# Questions and answers on a minibinder for a PfkB family carbohydrate kinase

What is the target? It is a PfkB family carbohydrate kinase from Gammaproteobacteria, possibly shown as one domain of the full protein. Enzymes of this family typically transfer phosphate to sugars and related small molecules.

Target sequence: MTIAVIGSNMVDLITYTNSLPKAGETLEAPDFAIGCGGKGANQAVAAAKMGGRVMMVSKVGDDLFAPNTVANLQQQGVDTRFVTTAAGTSSGVAPIFVDDQSQNRILIIKGANQQLKPADIAAAAAALKSRSLIILPLEIPLETVYYAIDFARQ

What is the binder? It is an 81-residue minibinder, and this is the first reference.

Starting binder sequence: SDFSEDLIISAEDGFSLEDIDFRKLNEGSITDVVLEDNVLRVEFDNGATLKIQLSEDAKVRFDDNVTSVVDGDDVLIFFES

The predicted pose of the binder on its target:
Amino acid sequence: MTIAVIGSNMVDLITYTNSLPKAGETLEAPDFAIGCGGKGANQAVAAAKMGGRVMMVSKVGDDLFAPNTVANLQQQGVDTRFVTTAAGTSSGVAPIFVDDQSQNRILIIKGANQQLKPADIAAAAAALKSRSLIILPLEIPLETVYYAIDFARQ
Amino acid sequence: SDFSEDLIISAEDGFSLEDIDFRKLNEGSITDVVLEDNVLRVEFDNGATLKIQLSEDAKVRFDDNVTSVVDGDDVLIFFES
């Protein structure tokens, strides 16, 4: 079984804190981490870790974060030939605040994921048609989702 | 055929590929996709079966060898060989 994921790639910016500052307040937080996220990338990595043969179609920014997000996929054996760059655009970013009860507060900045377009699906067409399963977790433009569904039915 | 193992996943909390053990599916090709109630059953030529519990609001369409599923925020497209 061969899988394609058409979806988002995100950088998680994780701050550990028991409270958020009020207006004008400065608080010290004990720790910070950078992780790789995005519903699409998480699905691709998860499938690869479970032994899946996975390719991904995604869009990353031309920023300092993009190389690490692509490396995360490649380290798991995900085929990244169709992970392309949106020029002049930052990668998708998720600031995450985690309290001491492991409760999360999350912001989503879609960034380059909003630049994943029908043309990117068309460029990957031959590779996509050879798959047993295509999965599209939403966090990409609906126009591109509808195009991919239409493409698959032909 | 040999029933090696049924794989059951639920889409009610969002579909996740982490619930699938692909090591059993990698050597097979999809031969049939059947919807029974809200359970999508994907059958492979090696005797493996993948079962997906869909939500009550899921939409499934069969077009020849292509099955497309829209369930909440997930789209799945299966290709029979």

Where does it sit? The target's site combines a greasy strand, L133 to L136, with helix residues around Q43 to M50 and I149 to R153, plus M1 and I3. The binder's F15, L17 and F22 pack against the first helix and nearby strands. Its last strand, from V75 to F79, pairs with the target strand, while its D63 and S68 reach target R153.

How far can the answers be trusted? Every structure and outcome here is computed, not measured in a laboratory, so real binding remains unknown. Each round changes the current reference, and a round's edits are judged together.

## I20Y/S68D

Suppose someone swaps in I20Y/S68D. Would that be an upgrade for binding?

Result: No, a large predicted downgrade; the reference stays. In the reference, loop residue I20 only grazes target M50, while S68, on a strand, hydrogen-bonds to target R153. With both edits, the model no longer settles on a bound arrangement. An acid facing arginine looks reasonable on charge alone, so the contacts do not explain the loss. The larger, more polar Y20 may be the poorer fit, but the round cannot separate the two.

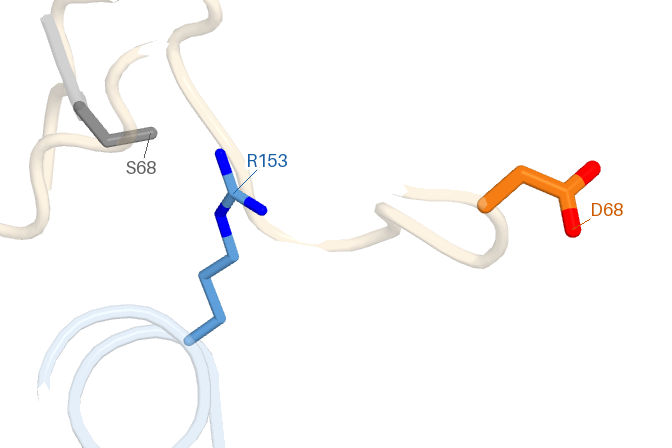
Close-up of S68D near target R153, laid onto the earlier design's pose, with the old side chain gray, the new one orange and the target's residues blue. The close-ups each come from a single predicted structure, whose polar contacts are dashed; a bond that most other predictions lack is treated as absent in the text.

## F22L/R23V/S68A/D74S

Comment on whether F22L/R23V/S68A/D74S favours or disfavours binding to the target.

Result: It disfavours binding by a large predicted margin, and the reference is kept. F22, in the binder's helix, fills a pocket lined by target M1, I3, A47, M50, G51 and G52. R23 lies at its edge, S68 bonds to target R153, and D74 forms a salt bridge with target K39. The edited binder has no reliable predicted placement. A plausible reason is that the edits together remove aromatic bulk and polar partners; no single edit can be blamed.

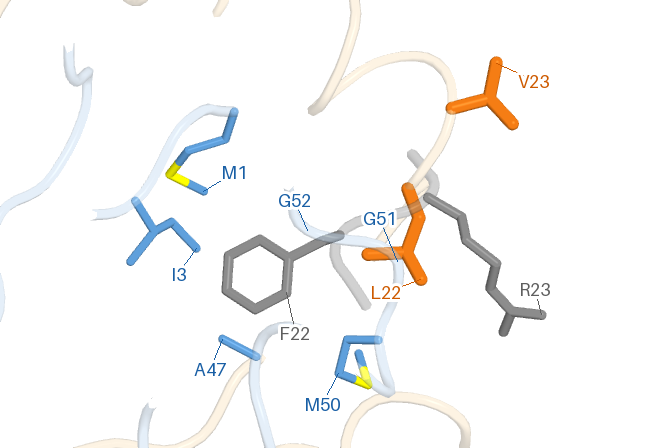
Close-up of F22L and R23V with target residues M1, I3, A47, M50, G51 and G52.

## S16D/F79K

Should S16D/F79K go into the affinity-maturation round?

Result: Yes; it seems to boost binding, with a large predicted gain. D16 and K79 join the reference. F79 sits on the binder's last strand, packing on target I134 and A152 while its backbone pairs with target S132. K79 keeps that pairing and gives up the packing, but its side chain hydrogen-bonds to the backbone of target K129. A long polar side chain may suit this end of the strand better than a greasy ring. D16, in a loop, loses a slight touch on target Q43, so its share is unclear.

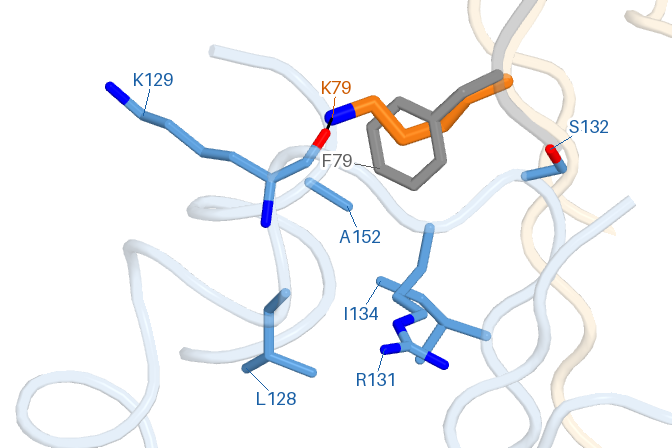
Close-up of F79K with target residues L128, K129, R131, S132, I134 and A152.

## A48I/R61Y/D74Q/K79L

Should I expect A48I/R61Y/D74Q/K79L to leave binding to the target intact, or change it?

Result: Change it, for the worse, and by a large predicted margin. The reference is unchanged. L79 packs on target R131, S132 and I134 and keeps the backbone pairing with S132, but loses the side-chain bond to K129. Q74 still bonds to target Q43 without the salt bridge to K39, and Y61 loses R61's packing on target R153. I48 touches nothing, like A48 before it. The lost polar contacts may outweigh the added greasy packing, though the blame stays shared.

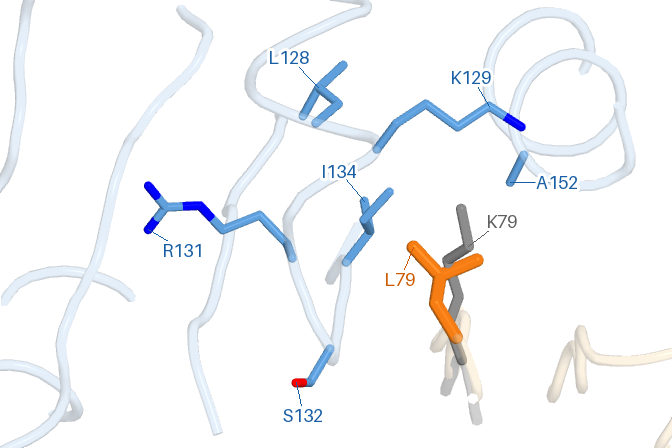
Close-up of K79L with target residues L128, K129, R131, S132, I134 and A152.

## R23K/S68T

Suppose someone swaps in R23K/S68T. Would that be an upgrade for binding?

Result: No, a predicted downgrade, and the reference holds. R23, in the helix, packs on target G51; K23 keeps the positive charge but has no lasting contact. T68 grazes target I149 and R153 much as S68 does. Elsewhere, F22 loses its backbone pairing with target M50, and E27 loses its salt bridge with target R53. The helix end may therefore sit less securely, but the contacts do not show which edit is responsible.

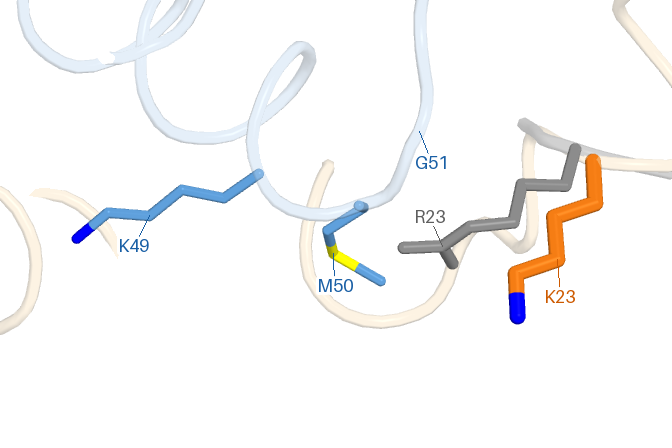
Close-up of R23K with target residues K49, M50 and G51.

## I30N/V66T/S68A/I77L

Comment on whether I30N/V66T/S68A/I77L favours or disfavours binding to the target.

Result: It disfavours binding, with a large predicted loss, so the reference remains. Loop residue I30 packs on target M1 and S132, V66 packs on target R153, and S68 lies close by. I77, on the last strand, pairs with target I134 and packs on I134, L136, I149 and A152. After the edits, no dependable bound pose emerges. N30 and T66 put polar groups where greasy ones made contact, which may contribute; the effect of L77 cannot be isolated.

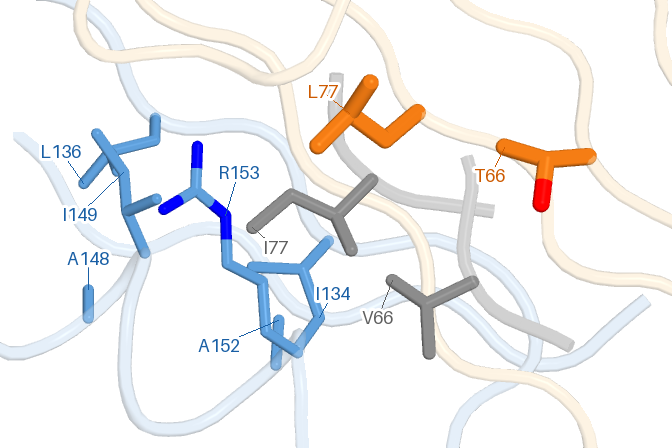
Close-up of I77L and V66T with target residues I134, L136, A148, I149, A152 and R153.

## E18A/E27D/A48I/L76I

Should E18A/E27D/A48I/L76I go into the affinity-maturation round?

Result: Yes; it seems to boost binding, by a plain predicted margin. A18, D27, I48 and I76 join the reference. The contacts are mixed. D27 loses E27's salt bridge with target R53, and I76 only skims target L133 and I134 where L76 packed on I135. A18 grazes target A46 and M50 as before, while I48 stays clear of the target. In exchange, the backbones of F15 and L17 hydrogen-bond to target Q43, and F22 also packs on L133. Those gains may explain the improvement, but no edit earns sole credit.

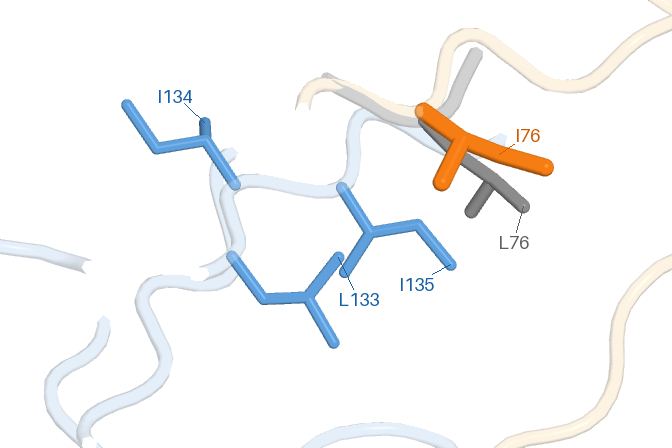
Close-up of L76I with target residues L133, I134 and I135.

## F15P/I20T/I30M/V75A

Should I expect F15P/I20T/I30M/V75A to leave binding to the target intact, or change it?

Result: Change it, for the worse, with a large predicted drop. Nothing is carried forward. Loop residue F15 packs on target I135 and bonds to Q43 through its backbone. V75 pairs with target L136 and packs on L136 and I149, while I20 and I30 make only light contacts. The edited complex loses any trustworthy pose. Much greasy surface is trimmed at once, at F15 and V75 especially, and that may be the cause.

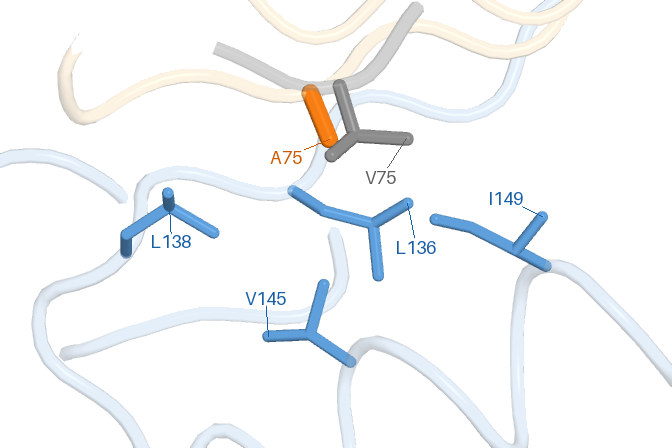
Close-up of V75A with target residues L136, L138, V145 and I149.

## A18K/L25A

Suppose someone swaps in A18K/L25A. Would that be an upgrade for binding?

Result: No, a large predicted downgrade, and the reference stands. L25, in the helix, packs on target M1; the smaller A25 only brushes it. K18 keeps a faint touch on target M50 but none on A46. The F15 and L17 backbone bonds to Q43 also disappear, as does F22's packing on G51. Lost greasy bulk at 25 and a charge placed beside A46 and M50 are both plausible causes, and the round does not choose between them.

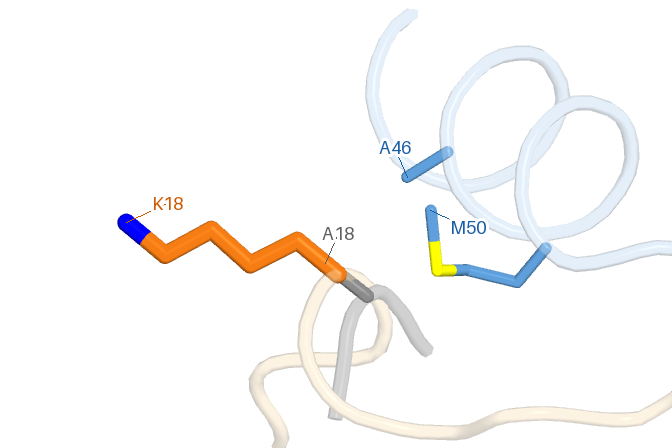
Close-up of A18K with target residues A46 and M50.

## I20W/L25Y/G28L/F78L

Comment on whether I20W/L25Y/G28L/F78L favours or disfavours binding to the target.

Result: It disfavours binding by a large predicted margin; the reference is retained. Y25 still packs on target M1 and adds a backbone pairing there, as does L28. L78 keeps F78's packing on target L133, and W20 only grazes M50. Yet the F15 and L17 bonds to Q43 are lost, along with F22's packing on G51. The added bulk may shift the binder off its preferred seat, though the local contacts do not prove it.

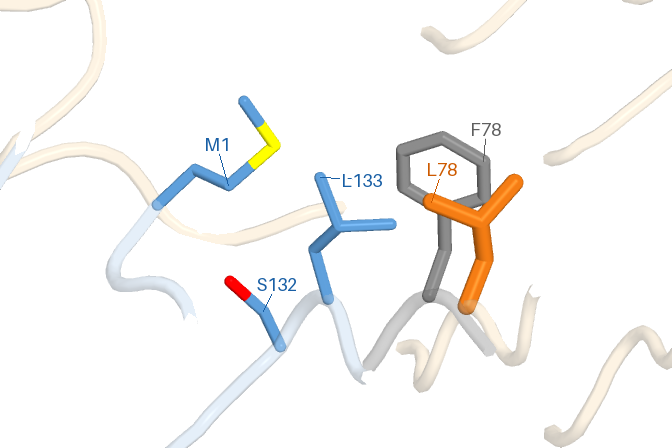
Close-up of F78L with target residues M1, S132 and L133.

## F15M/I77T

Should F15M/I77T go into the affinity-maturation round?

Result: No; it seems to undermine binding, with a large predicted loss. The reference is untouched. F15 packs on target I135, and I77 packs on target I134 and A152 while pairing with I134 through its backbone. With M15 and T77 in place, the predicted pose becomes unreliable. T77 is smaller and more polar than isoleucine, a doubtful match for greasy neighbours. M15 stays greasy but lacks an aromatic ring; its separate effect is unknown.

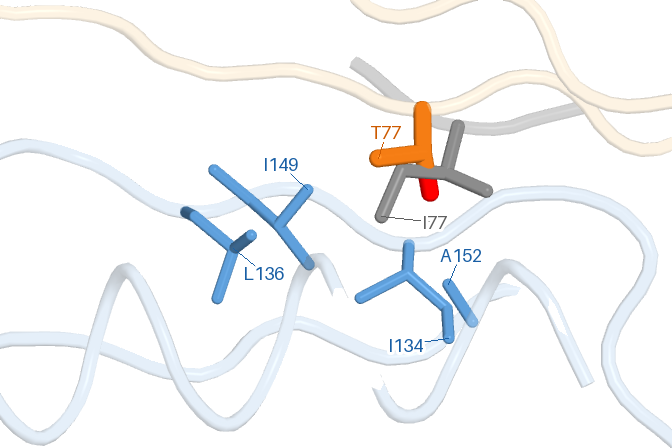
Close-up of I77T with target residues I134, L136, I149 and A152.

## A18I/N26L

Should I expect A18I/N26L to leave binding to the target intact, or change it?

Result: Change it, for the worse, by a large predicted margin. The reference does not move. N26, in the helix, uses its side chain to hydrogen-bond to the backbone of target G51. Leucine's side chain cannot do that, which may matter here. L26 instead packs on target G52 and pairs with M1 through its backbone. I18 gains packing on target A46, while S68 loses its bond to R153. More greasy contact does not rescue the prediction.

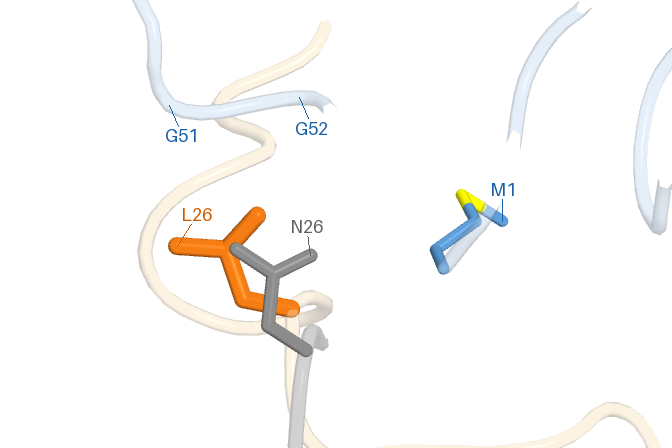
Close-up of N26L with target residues M1, G51 and G52.

## S10L/A18E/V66I/S68V

Suppose someone swaps in S10L/A18E/V66I/S68V. Would that be an upgrade for binding?

Result: No, a large predicted downgrade; the reference continues. V68 packs on target I149 but cannot replace S68's hydrogen bond to R153. I66 keeps V66's packing on target A152 and adds R153. E18 grazes A46 and M50 as A18 does, and L10 stays clear of the target. F15 and L17 lose their bonds to Q43, and F15 no longer packs on I135. Losing a polar partner for R153 may contribute, but it is not isolated.

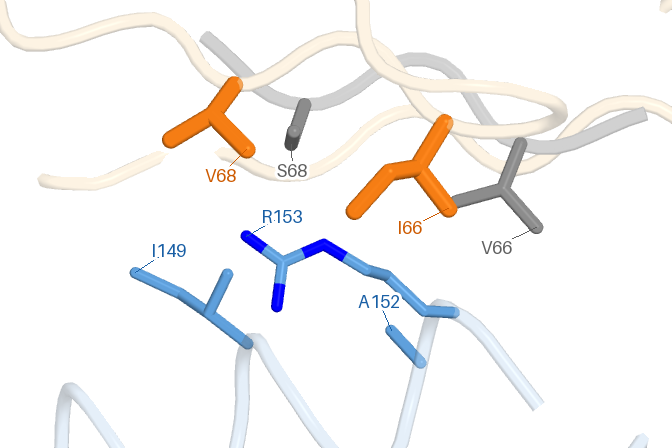
Close-up of V66I and S68V with target residues I149, A152 and R153.

## D73E/I76D

Comment on whether D73E/I76D favours or disfavours binding to the target.

Result: It disfavours binding, with a large predicted loss, and neither edit is kept. Loop residue D73 packs on target L138 and pairs with it through the backbone. I76, on the neighbouring strand, grazes target L133 and I134. The edited binder has no convincing bound pose. D76 brings a charge near greasy target residues, a likely handicap. E73 retains the charge on a longer side chain, and its own effect remains open.

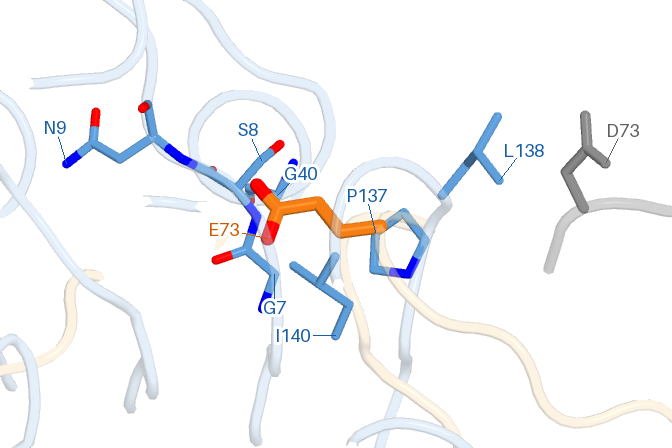
Close-up of D73E, laid onto the earlier design's pose, with target residues including P137, L138 and I140.

## I20M/R23V/V66M/V75L

Should I20M/R23V/V66M/V75L go into the affinity-maturation round?

Result: No; it seems to undermine binding by a large predicted margin. The reference is preserved. L75 keeps V75's pairing with target L136 and its packing on L136 and I149. M66 packs on A152 and R153, M20 lightly touches M1 and M50, and V23 loses its touch on K49. The losses lie elsewhere: F15 and L17 no longer bond to Q43, and F22 stops packing on L133. The larger side chains may disturb the overall fit, but the direct contacts leave this unsettled.

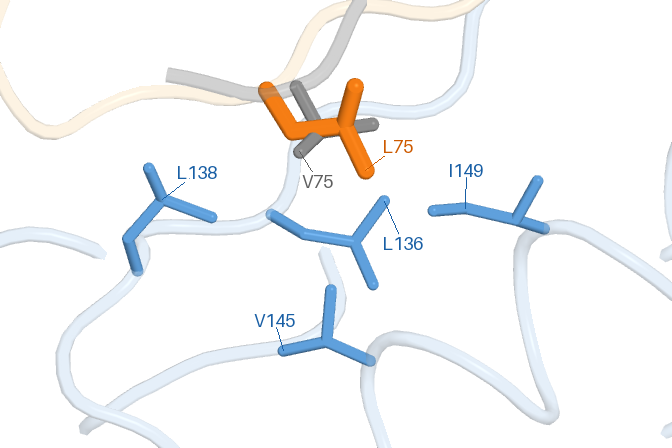
Close-up of V75L with target residues L136, L138, V145 and I149.

## I76V/I77Y

Should I expect I76V/I77Y to leave binding to the target intact, or change it?

Result: Change it, for the worse, by a plain predicted margin. The reference stays put. Y77 keeps the backbone pairing with target I134, packs more widely over L136 and I149, and adds a side-chain hydrogen bond to the backbone of I149. V76 packs on I135. Even so, F15 loses its packing on I135, D63 its packing on R153, and S68 its bond to R153. Y77's bulk may cost more at a distance than it gains locally.

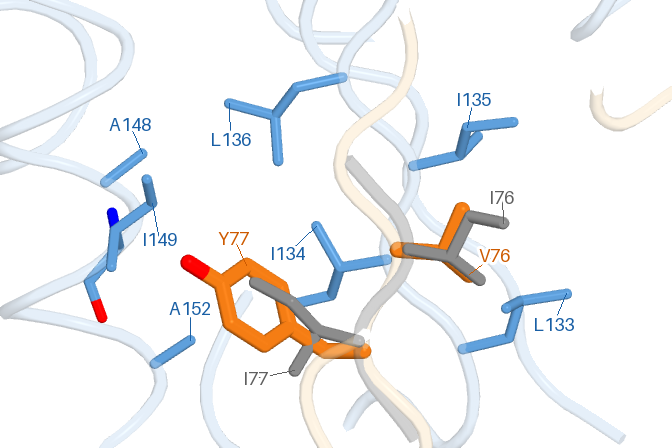
Close-up of I77Y and I76V with target residues L133, I134, I135, L136, A148, I149 and A152.

## F15Y/D73P

Suppose someone swaps in F15Y/D73P. Would that be an upgrade for binding?

Result: No, a large predicted downgrade, so the reference is unchanged. P73 still packs on target L138 but loses D73's backbone pairing with it. Proline lacks a backbone N–H, which may explain that loss. Y15 keeps the backbone bond to Q43 but not F15's packing on I135. Both ends of the contact therefore weaken, and the penalty cannot be assigned to one edit.

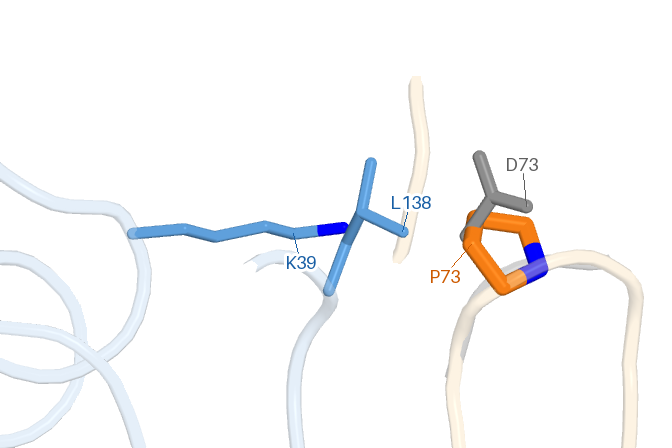
Close-up of D73P with target residues K39 and L138.

## L17M/A18Q/D21I/I77T

Comment on whether L17M/A18Q/D21I/I77T favours or disfavours binding to the target.

Result: It disfavours binding by a large predicted margin, and the reference survives. Loop residue L17 packs on target Q43, A47 and I135 and bonds to Q43 through its backbone. A18 and D21 lie lightly against M50, while I77 packs on I134 and A152. No stable predicted placement remains after the edits. T77 again puts a smaller, more polar side chain among greasy neighbours, a possible weakness, but four changes arrive together.

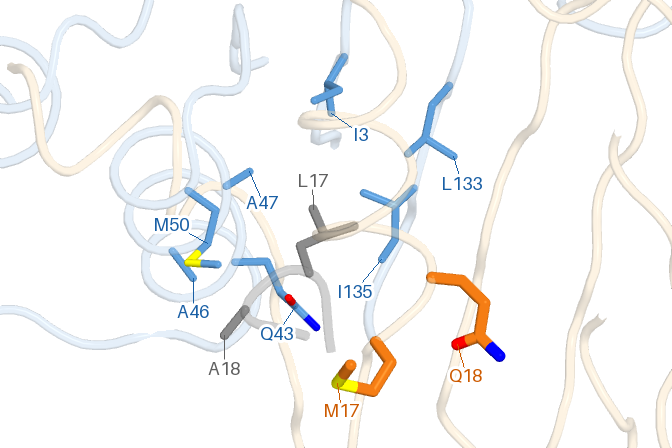
Close-up of L17M and A18Q, laid onto the earlier design's pose, with target residues I3, Q43, A46, A47, M50, L133 and I135.

## The overall best design

Which design comes out on top? It is the one carrying S16D/F79K and E18A/E27D/A48I/L76I, with a large predicted gain over the start.

Final binder sequence: SDFSEDLIISAEDGFDLADIDFRKLNDGSITDVVLEDNVLRVEFDNGITLKIQLSEDAKVRFDDNVTSVVDGDDVIIFKES

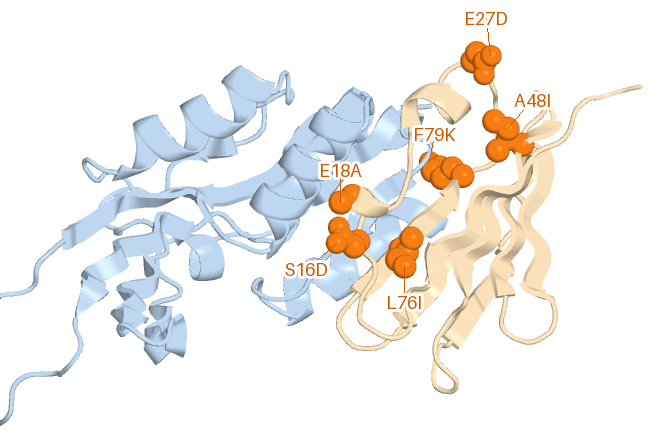
The whole final complex, with the target pale blue, the binder pale orange and the side chains that differ from the start shown as orange spheres.

## What this target wants from a binder

Which positions carry the interface? The predictions favor greasy side chains at F15, L17, F22 and L25, facing the target's first helix, M1 and I135. They also favor V75 and I77 on the last strand, against L136, I134, I149 and A152. Bulk alone is no remedy: Y77 makes more contacts and still ranks lower.

Where do polar groups help? K79 is favored over both phenylalanine and leucine, N26 reaches the backbone of G51, and D63 and S68 address R153. D73 looks best left alone, with its backbone paired to L138.

What should be avoided? The predictions disfavor rounds that put polar or charged groups at 76 or 77, proline at 15 or 73, or larger residues at 18. Replacements at 20 and 68 also fare poorly, though the contacts do not fully say why. Every round combines edits, so these are leanings about positions, not verdicts on single changes.